Client: My target is human protein SPO16 homolog (SPO16): MAESGKEKIKWTTTIIISSSLKSYEVATALENRSHKVRYSDSVENGSIIFSLSGVAFLLMDTKECLLSTEEIFLAKIEKFINIHQNSFLVLSAALHGPEEWKLMFRIQQRFLGCNLRILPVHNTVNAINLMCTIAKTTSKPYIDSICYRMITAKAYIIEQSPVWKTLQKIKLNSDSVNPN

My starting nanobody, numbered sequentially, is: AVQLQASGGGFVQPGGSLRLSCAASGFTFSSYAMGWFRQAPGKEREFVSAISGSGGSTYYADSVKGRFTISRDNSKNTVYLQMNSLRAEDTATYYCAKDIYPYSYTFYESDYDYWGQGTQVTVSS

This is the structural model for those sequences.
């Protein structure tokens, strides 16, 4: 085998991470892999978005879901998948036992027919490796620069989101007081 | 066209205070994060502070944390940097800059696409 790669080309990308994760191990680890990490106040808490790969991950702790009301975590997931075309739910638990399996089934049942994939993980390292592998596999930076520009335009997801368009309208109306 | 105009620099003694302003036009100000960077003669430009488009998140380089406060007034399209407890090492030209992407923020200089002309801050005994 010829000695490969006097200069190793390392896959790097831009990742948009919810501000809620800024101090968390997952954000630091992604930066340590030489990825360009950007933060956002405008994405759902727990979001990790690989804008150039067209995939988005919602990180949820299974224990928190089991302690929460069903309506709350299902609404959070629904909002996420309505914004992101290729959505993954990363469910973190030290052990995926019967209660965690029931939770996964309930989510799968609720979002049957939606583009949502559920990824059970045990820890932050699992989550990072899986997310980066999926994003790298779906990345097409060398094939079509037009496709990259379209994926980058989707990374402005808040401007195209129905939620954002509604919030802009409300903000403009509250800034514009019309006494009758 | 995007325009950024920084002002408020000057001469100040160590321990003093200054407030920098950066007036912005030509883009939807509230959608974009703004940053302050500085460059001393003979040194690389370095990150000072950033603020999200909404103003909900603020970030500081370790060297200025606790002494500098970034803020913005989206009704006036203006970002501010309040600099307290100034030191000689704060002497630099201060630049405001606009983030290239809306609804997100970063510390990476390469992600800022428009830059003000700068305002000089000199801290000297």
């Amino acid at each position: 085998m010829a000695e490969s790669g006097k200069e190793k080309i390392k896959w790097t990308t831009t990742i948009i991470i919810s501000s809620s994760l800024k101090s968390y191990e997952v954000a630091t680890a992604l930066e340590n892999r030489s990825h360009k990490v950007r933060y956002s106040d405008s994405v759902e808490n727990g979001s990790i978005i690989f804008s150039l790969s067209g995939v988005a991950f919602l990180l949820m702790d299974t224990k928190e879901c089991l302690l929460s009301t069903e309506e709350i975590f299902l609404a959070k997931i629904e909002k996420f998948i309505n914004i992101h075309q290729n959505s993954f739910l990363v469910l973190s638990a030290a052990l995926h036992g019967p209660e965690e399996w029931k939770l996964m089934f309930r989510i799968q049942q609720r979002f049957l027919g939606c583009n949502l994939r559920i990824l059970p993980v045990h820890n932050t390292v699992n989550a990072i490796n899986l997310m980066c592998t999926i994003a790298k596999t779906t990345s097409k930076p060398y094939i079509d620069s037009i496709c990259y520009r379209m994926i980058t335009a989707k990374a402005y997801i808040i401007e195209q989101s129905p939620v954002w368009k509604t919030l802009q309208k409300i903000k403009l109306n509250s800034d514009s007081v019309n006494p009758n | 066209a995007v325009q950024l105009q920084a002002s408020g620099g000057g001469f100040v003694q160590p321990g003093g205070s200054l407030r920098l302003s950066c007036a912005a036009s030509g883009f939807t100000f509230s959608s974009y994060a703004m940053g302050w960077f500085r460059q001393a003669p003979g040194k690389e430009r370095e990150f000072v502070s950033a603020i999200s488009g909404s103003g909900g998140s603020t970030y500081y380089a370790d060297s200025v944390k606790g002494r500098f406060t970034i803020s913005r007034d989206n009704s006036k399209n203006t970002v501010y940097l309040q600099m307290n407890s100034l030191r000689a090492e704060d002497t630099a030209t201060y630049y405001c800059a606009k983030d290239i992407y809306p609804y997100s923020y970063t510390f990476y200089e390469s992600d800022y696409d428009y830059w003000g002309q700068g305002t000089q801050v000199t801290v000297s005994s």

Consultant: The structures and binding effects here, however plausible, are predictions rather than measurements.

Client: Could changing the binder's Tyr103 to Arg cost it some grip?

Consultant: This CDR3 tyrosine hydrogen-bonds through its backbone to target Ser40. Yes, the predicted grip loosens, so the starting design remains the incumbent. Arginine keeps that bond, leaving the loss unexplained.

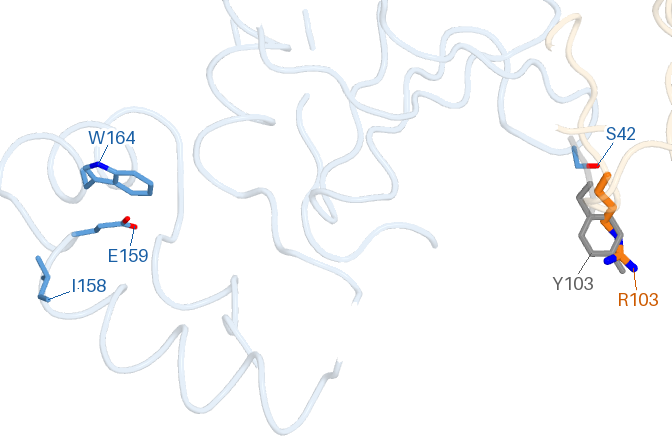
Tyr103 to Arg, with the old side chain gray, the new one orange, and target Ser42, Ile158, Glu159 and Trp164 blue. The close-ups each come from a single predicted structure, whose polar contacts are dashed; the description keeps to bonds found in a majority of the models.

Client: Would Tyr108 to Glu with Ser110 to Asp strengthen binding?

Consultant: In CDR3, Tyr108 rests against target Lys36 and Val37, and Ser110 hydrogen-bonds to that lysine. No, modelled binding probably weakens. Neither acid makes a lasting contact and the binder shifts, suggesting that negative charge near Lys36 cannot replace those interactions.

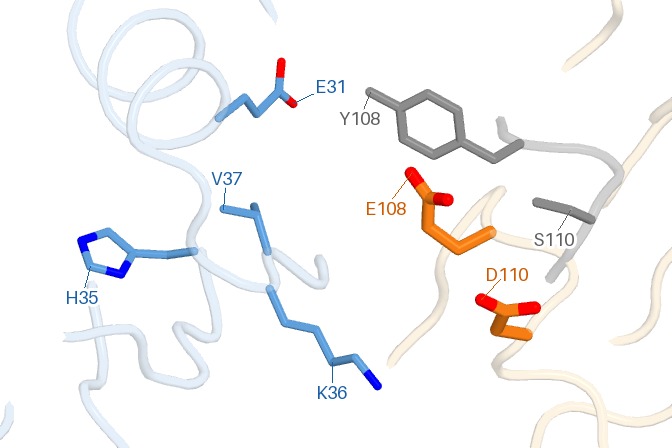
Tyr108 to Glu and Ser110 to Asp, with target Glu31, His35, Lys36 and Val37.

Client: Are Gly35 to Ser, Tyr103 to Arg and Phe107 to Trp tolerated together?

Consultant: Gly35 in CDR1 and Phe107 in CDR3 lack stable target contacts; Tyr103 bonds to target Ser40. No, predicted affinity falls sharply. The binder cannot be placed reliably, so contacts offer no explanation.

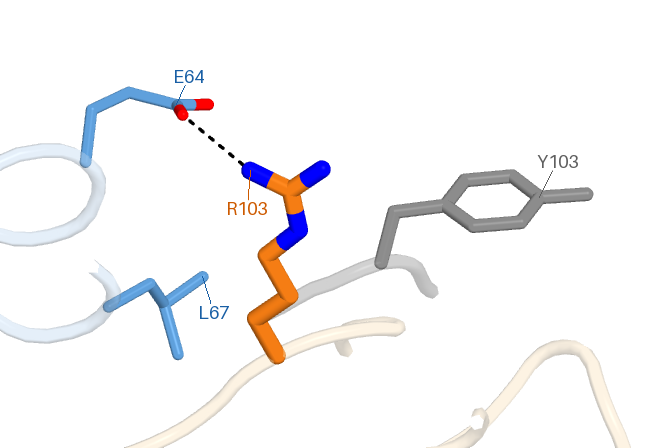
Tyr103 to Arg near target Glu64 and Leu67, with the old binder overlaid on the new pose.

Client: Tell me what Gly56 to Arg with Tyr103 to Gln does to affinity.

Consultant: Gly56 in CDR2 only grazes target Asp41, while Tyr103 has its backbone bond. Computed affinity rises slightly, making this the incumbent. Arg56 lies against Asp41, and Gln103 adds a hydrogen bond to target Ser42. Binder Ser54 and Ser57 gain bonds to target Asp41 and Ser19, respectively. The richer polar network may help, though neither change is isolated.

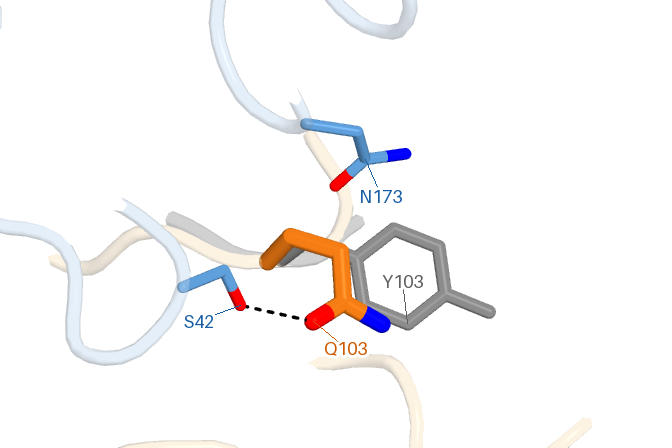
Tyr103 to Gln near target Ser42 and Asn173, with the old binder overlaid on the new pose.

Client: Would I regret ordering Arg56 to Gly, Gln103 to Trp and Tyr108 to Glu?

Consultant: On the target, Arg56 touches Asp41, Gln103 bonds to Ser40 and Ser42, and Tyr108 covers Lys36 and Val37 while bonding to the His35 and Val37 backbones. You might; predicted binding is probably worse. The Ser42 bond disappears, and Gly56 and Glu108 hardly reach the target. Any of these losses could matter.

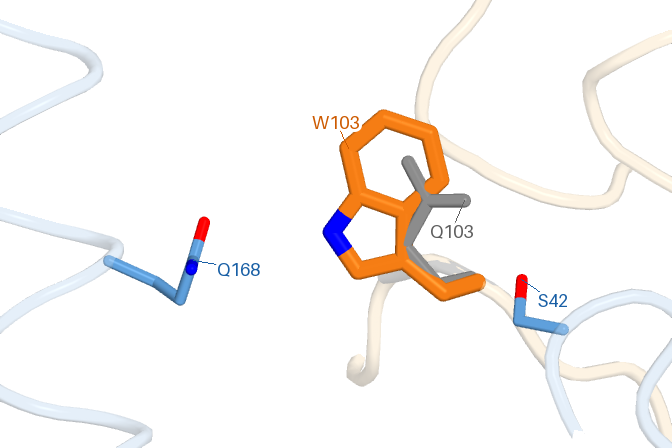
Gln103 to Trp near target Ser42 and Gln168, with the old binder overlaid on the new pose.

Client: Could Arg56 to Gly and Tyr108 to Glu cost grip alongside Gln103 to Phe instead?

Consultant: The same incumbent contacts are at stake. Yes, the modelled grip loosens. Phe103 keeps only the backbone bond, Glu108 disengages, and the binder shifts, losing Ser54's bond to target Asp41. Apparently neither aromatic at 103 makes up for what these steps remove.

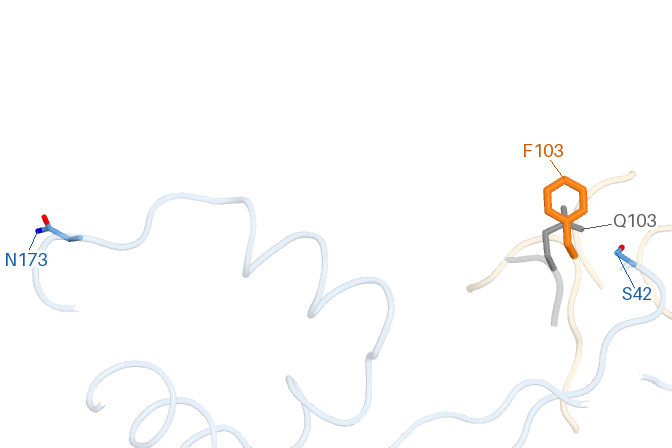
Gln103 to Phe, with target Ser42 and Asn173.

Client: Would Phe107 to His with Tyr108 to Val strengthen the grip?

Consultant: Phe107 brushes target Glu31, and Tyr108 spans target His35 to Val37. No, predicted binding stays roughly level, and the incumbent stands. His107 remains peripheral, while Val108 still leans on target Lys36. Several contacts fade, but binder Tyr101 and Tyr105 reach target Gln160 and Lys22, respectively, perhaps compensating.

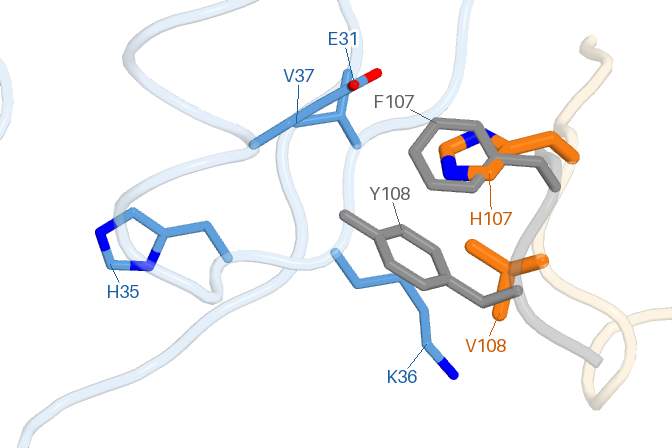
Tyr108 to Val and Phe107 to His, with target Glu31, His35, Lys36 and Val37.

Client: Are Thr58 to Asp, Ile100 to Thr and Phe107 to Arg tolerated without losing affinity?

Consultant: Thr58 in CDR2 bonds through its backbone to target Lys22, Ile100 in CDR3 has no regular partner, and Phe107 skims target Glu31. Yes, and predicted affinity even improves, giving a new incumbent. Asp58 keeps the bond, Thr100 stays uninvolved, and Arg107 forms a salt bridge with Glu31. Binder Tyr108 trades its bonds to the target backbone for one to Glu31. Engaging that acid plausibly helps, but the changes come together.

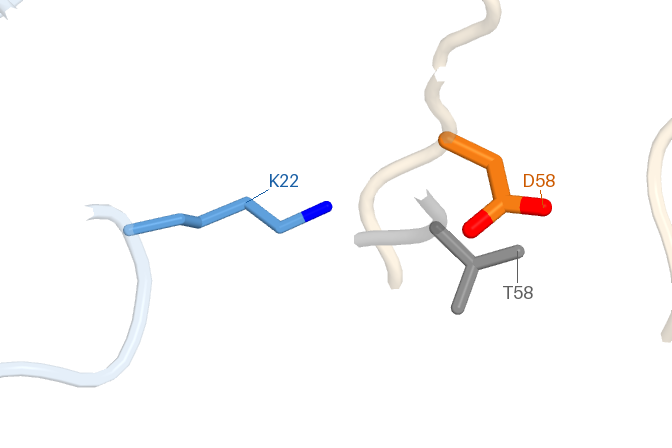
Thr58 to Asp, with target Lys22.

Client: Tell me how Gly53 to Asn with Asp58 to Thr affects affinity.

Consultant: Gly53 in CDR2 has no persistent contact; Asp58 bonds to target Lys22. Expected affinity is about unchanged, so the incumbent stays. Asn53 finds no partner and Thr58 retains the backbone bond. Arg107's salt bridge disappears while binder Tyr59 picks up target Glu31, so that bridge may be replaceable.

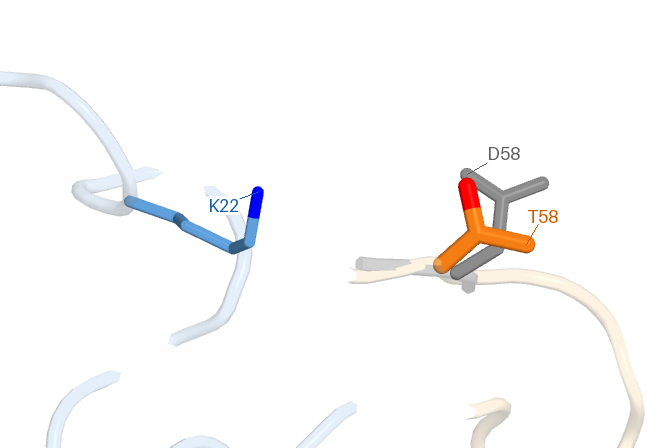
Asp58 to Thr, with target Lys22.

Client: Would I regret ordering Ser52 to Thr, Asp58 to Thr and Gln103 to Arg?

Consultant: Ser52 in CDR2 bonds to target Asp41, Asp58 to target Lys22, and Gln103 to target Ser40 and Ser42. Probably; predicted binding is far worse. Thr52 and Thr58 keep their bonds, but Arg103 loses Ser42. The binder shifts, separating its Ser54 from Asp41 and its Tyr105 from Ser40. Thr52's extra methyl may crowd the site, though it is never tested alone.

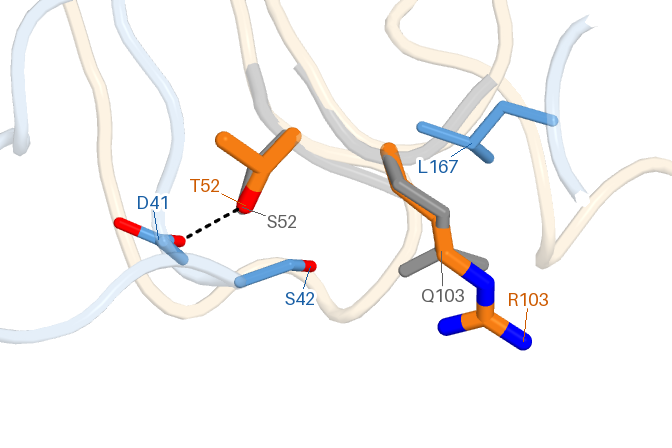
Gln103 to Arg and Ser52 to Thr near target Asp41, Ser42 and Leu167, with the old binder overlaid on the new pose.

Client: Could Tyr32 to Asn, Gly53 to Ser and Asp58 to Thr cost some grip?

Consultant: Only Asp58 holds the target, at Lys22; Tyr32 sits in CDR1. No, the computed grip stays much as before, and the incumbent remains. Asn32 and Ser53 stay unengaged, and Thr58 preserves the bond, presumably because it uses the backbone.

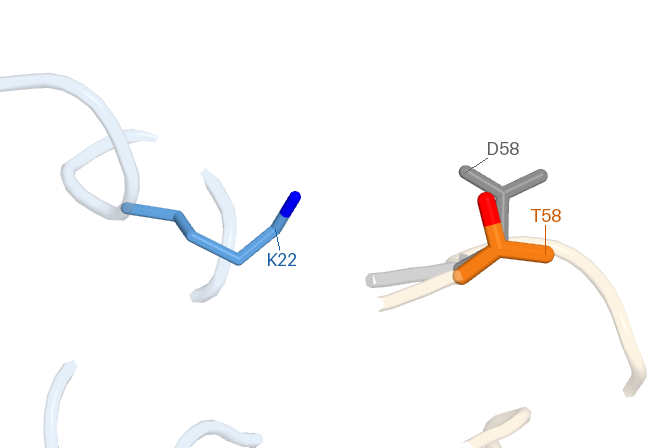
Asp58 to Thr beside target Lys22.

Client: Would Asp58 to Thr, Gln103 to Arg and Arg107 to Lys strengthen binding?

Consultant: Their target partners are Lys22 for Asp58, Ser40 and Ser42 for Gln103, and Glu31 for Arg107. Yes, predicted binding strengthens slightly, and this becomes the incumbent. Both backbone bonds and the salt bridge persist, Arg103 rests against Ser42, and binder Tyr105 gains contact with Lys22. Given the earlier losses with Arg103, its effect seems to depend on context.

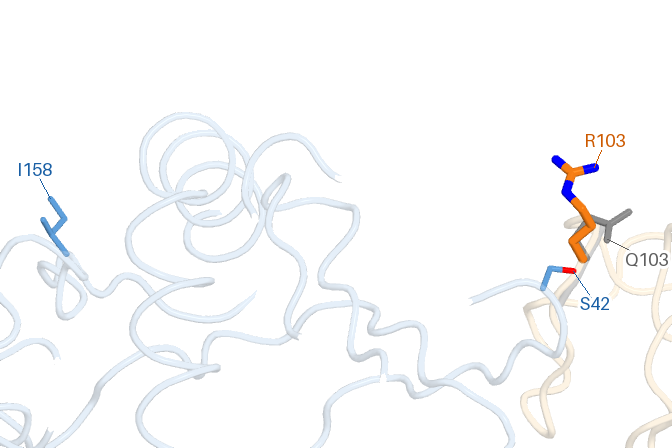
Gln103 to Arg, with target Ser42 and Ile158.

Client: Are Pro102 to Lys, Arg103 to Gln and Lys107 to Arg tolerated?

Consultant: Pro102 in CDR3 has no settled contact, Arg103 meets target Ser40 and Ser42, and Lys107 pairs with target Glu31. Yes, modelled affinity is essentially unchanged, leaving the incumbent in place. The replacements reproduce those contacts, which likely explains the tie.

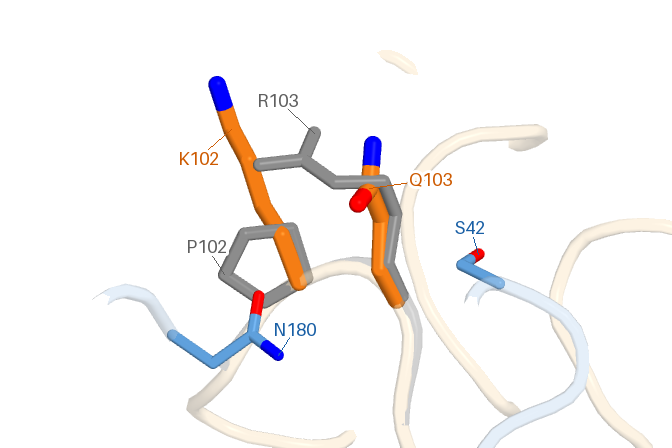
Arg103 to Gln and Pro102 to Lys, with target Ser42 and Asn180.

Client: Tell me what Tyr105 to Lys does to affinity.

Consultant: This CDR3 tyrosine hydrogen-bonds to target Ser19, nestles against target Lys22, Tyr39 and Ser40, and pairs backbones with Tyr39. Predicted affinity drops steeply. Lysine keeps only the Tyr39 contacts, and binder Ser54 and Arg56 release target Asp41. A flexible cation probably cannot fill the ring's space, and Lys22 may repel it.

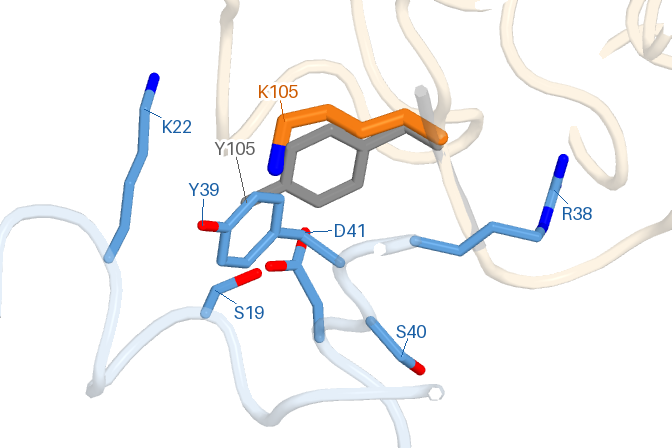
Tyr105 to Lys, with target Ser19, Lys22, Arg38, Tyr39, Ser40 and Asp41.

Client: Which design comes out best?

Consultant: The incumbent carrying Gly56 to Arg, Ile100 to Thr, Tyr103 to Arg and Phe107 to Lys, predicted to bind far better than the start: AVQLQASGGGFVQPGGSLRLSCAASGFTFSSYAMGWFRQAPGKEREFVSAISGSGRSTYYADSVKGRFTISRDNSKNTVYLQMNSLRAEDTATYYCAKDTYPRSYTKYESDYDYWGQGTQVTVSS

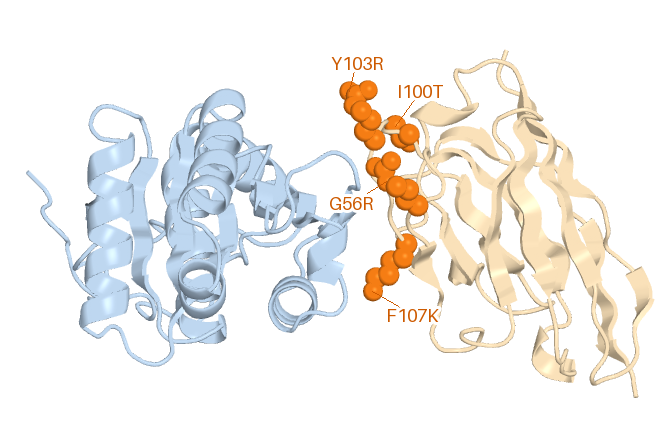
The final complex, with the target pale blue, the binder pale orange, and side chains that differ from the start as orange spheres.

Client: What does this target want from a binder?

Consultant: The predictions favor CDR3 lying along the target's Lys36 to Ser40 strand, with tyrosine at binder position 105 the clearest preference. Binder Asp99 and Asp111 pair with target Arg38, and Asp111 also with Lys36, though no step tests them.

They also favor binder Ser52, Ser54, Arg56 and Ser57 around target Asp41, lysine or arginine at 107 facing target Glu31, and tyrosine or valine at 108 against Lys36. Binder positions 58 and 103 bond through their backbones and allow some variety, depending on context at 103. Avoid lysine at 105, and be wary of acids at 108 and 110 or threonine at 52, although those three are seen only in combinations.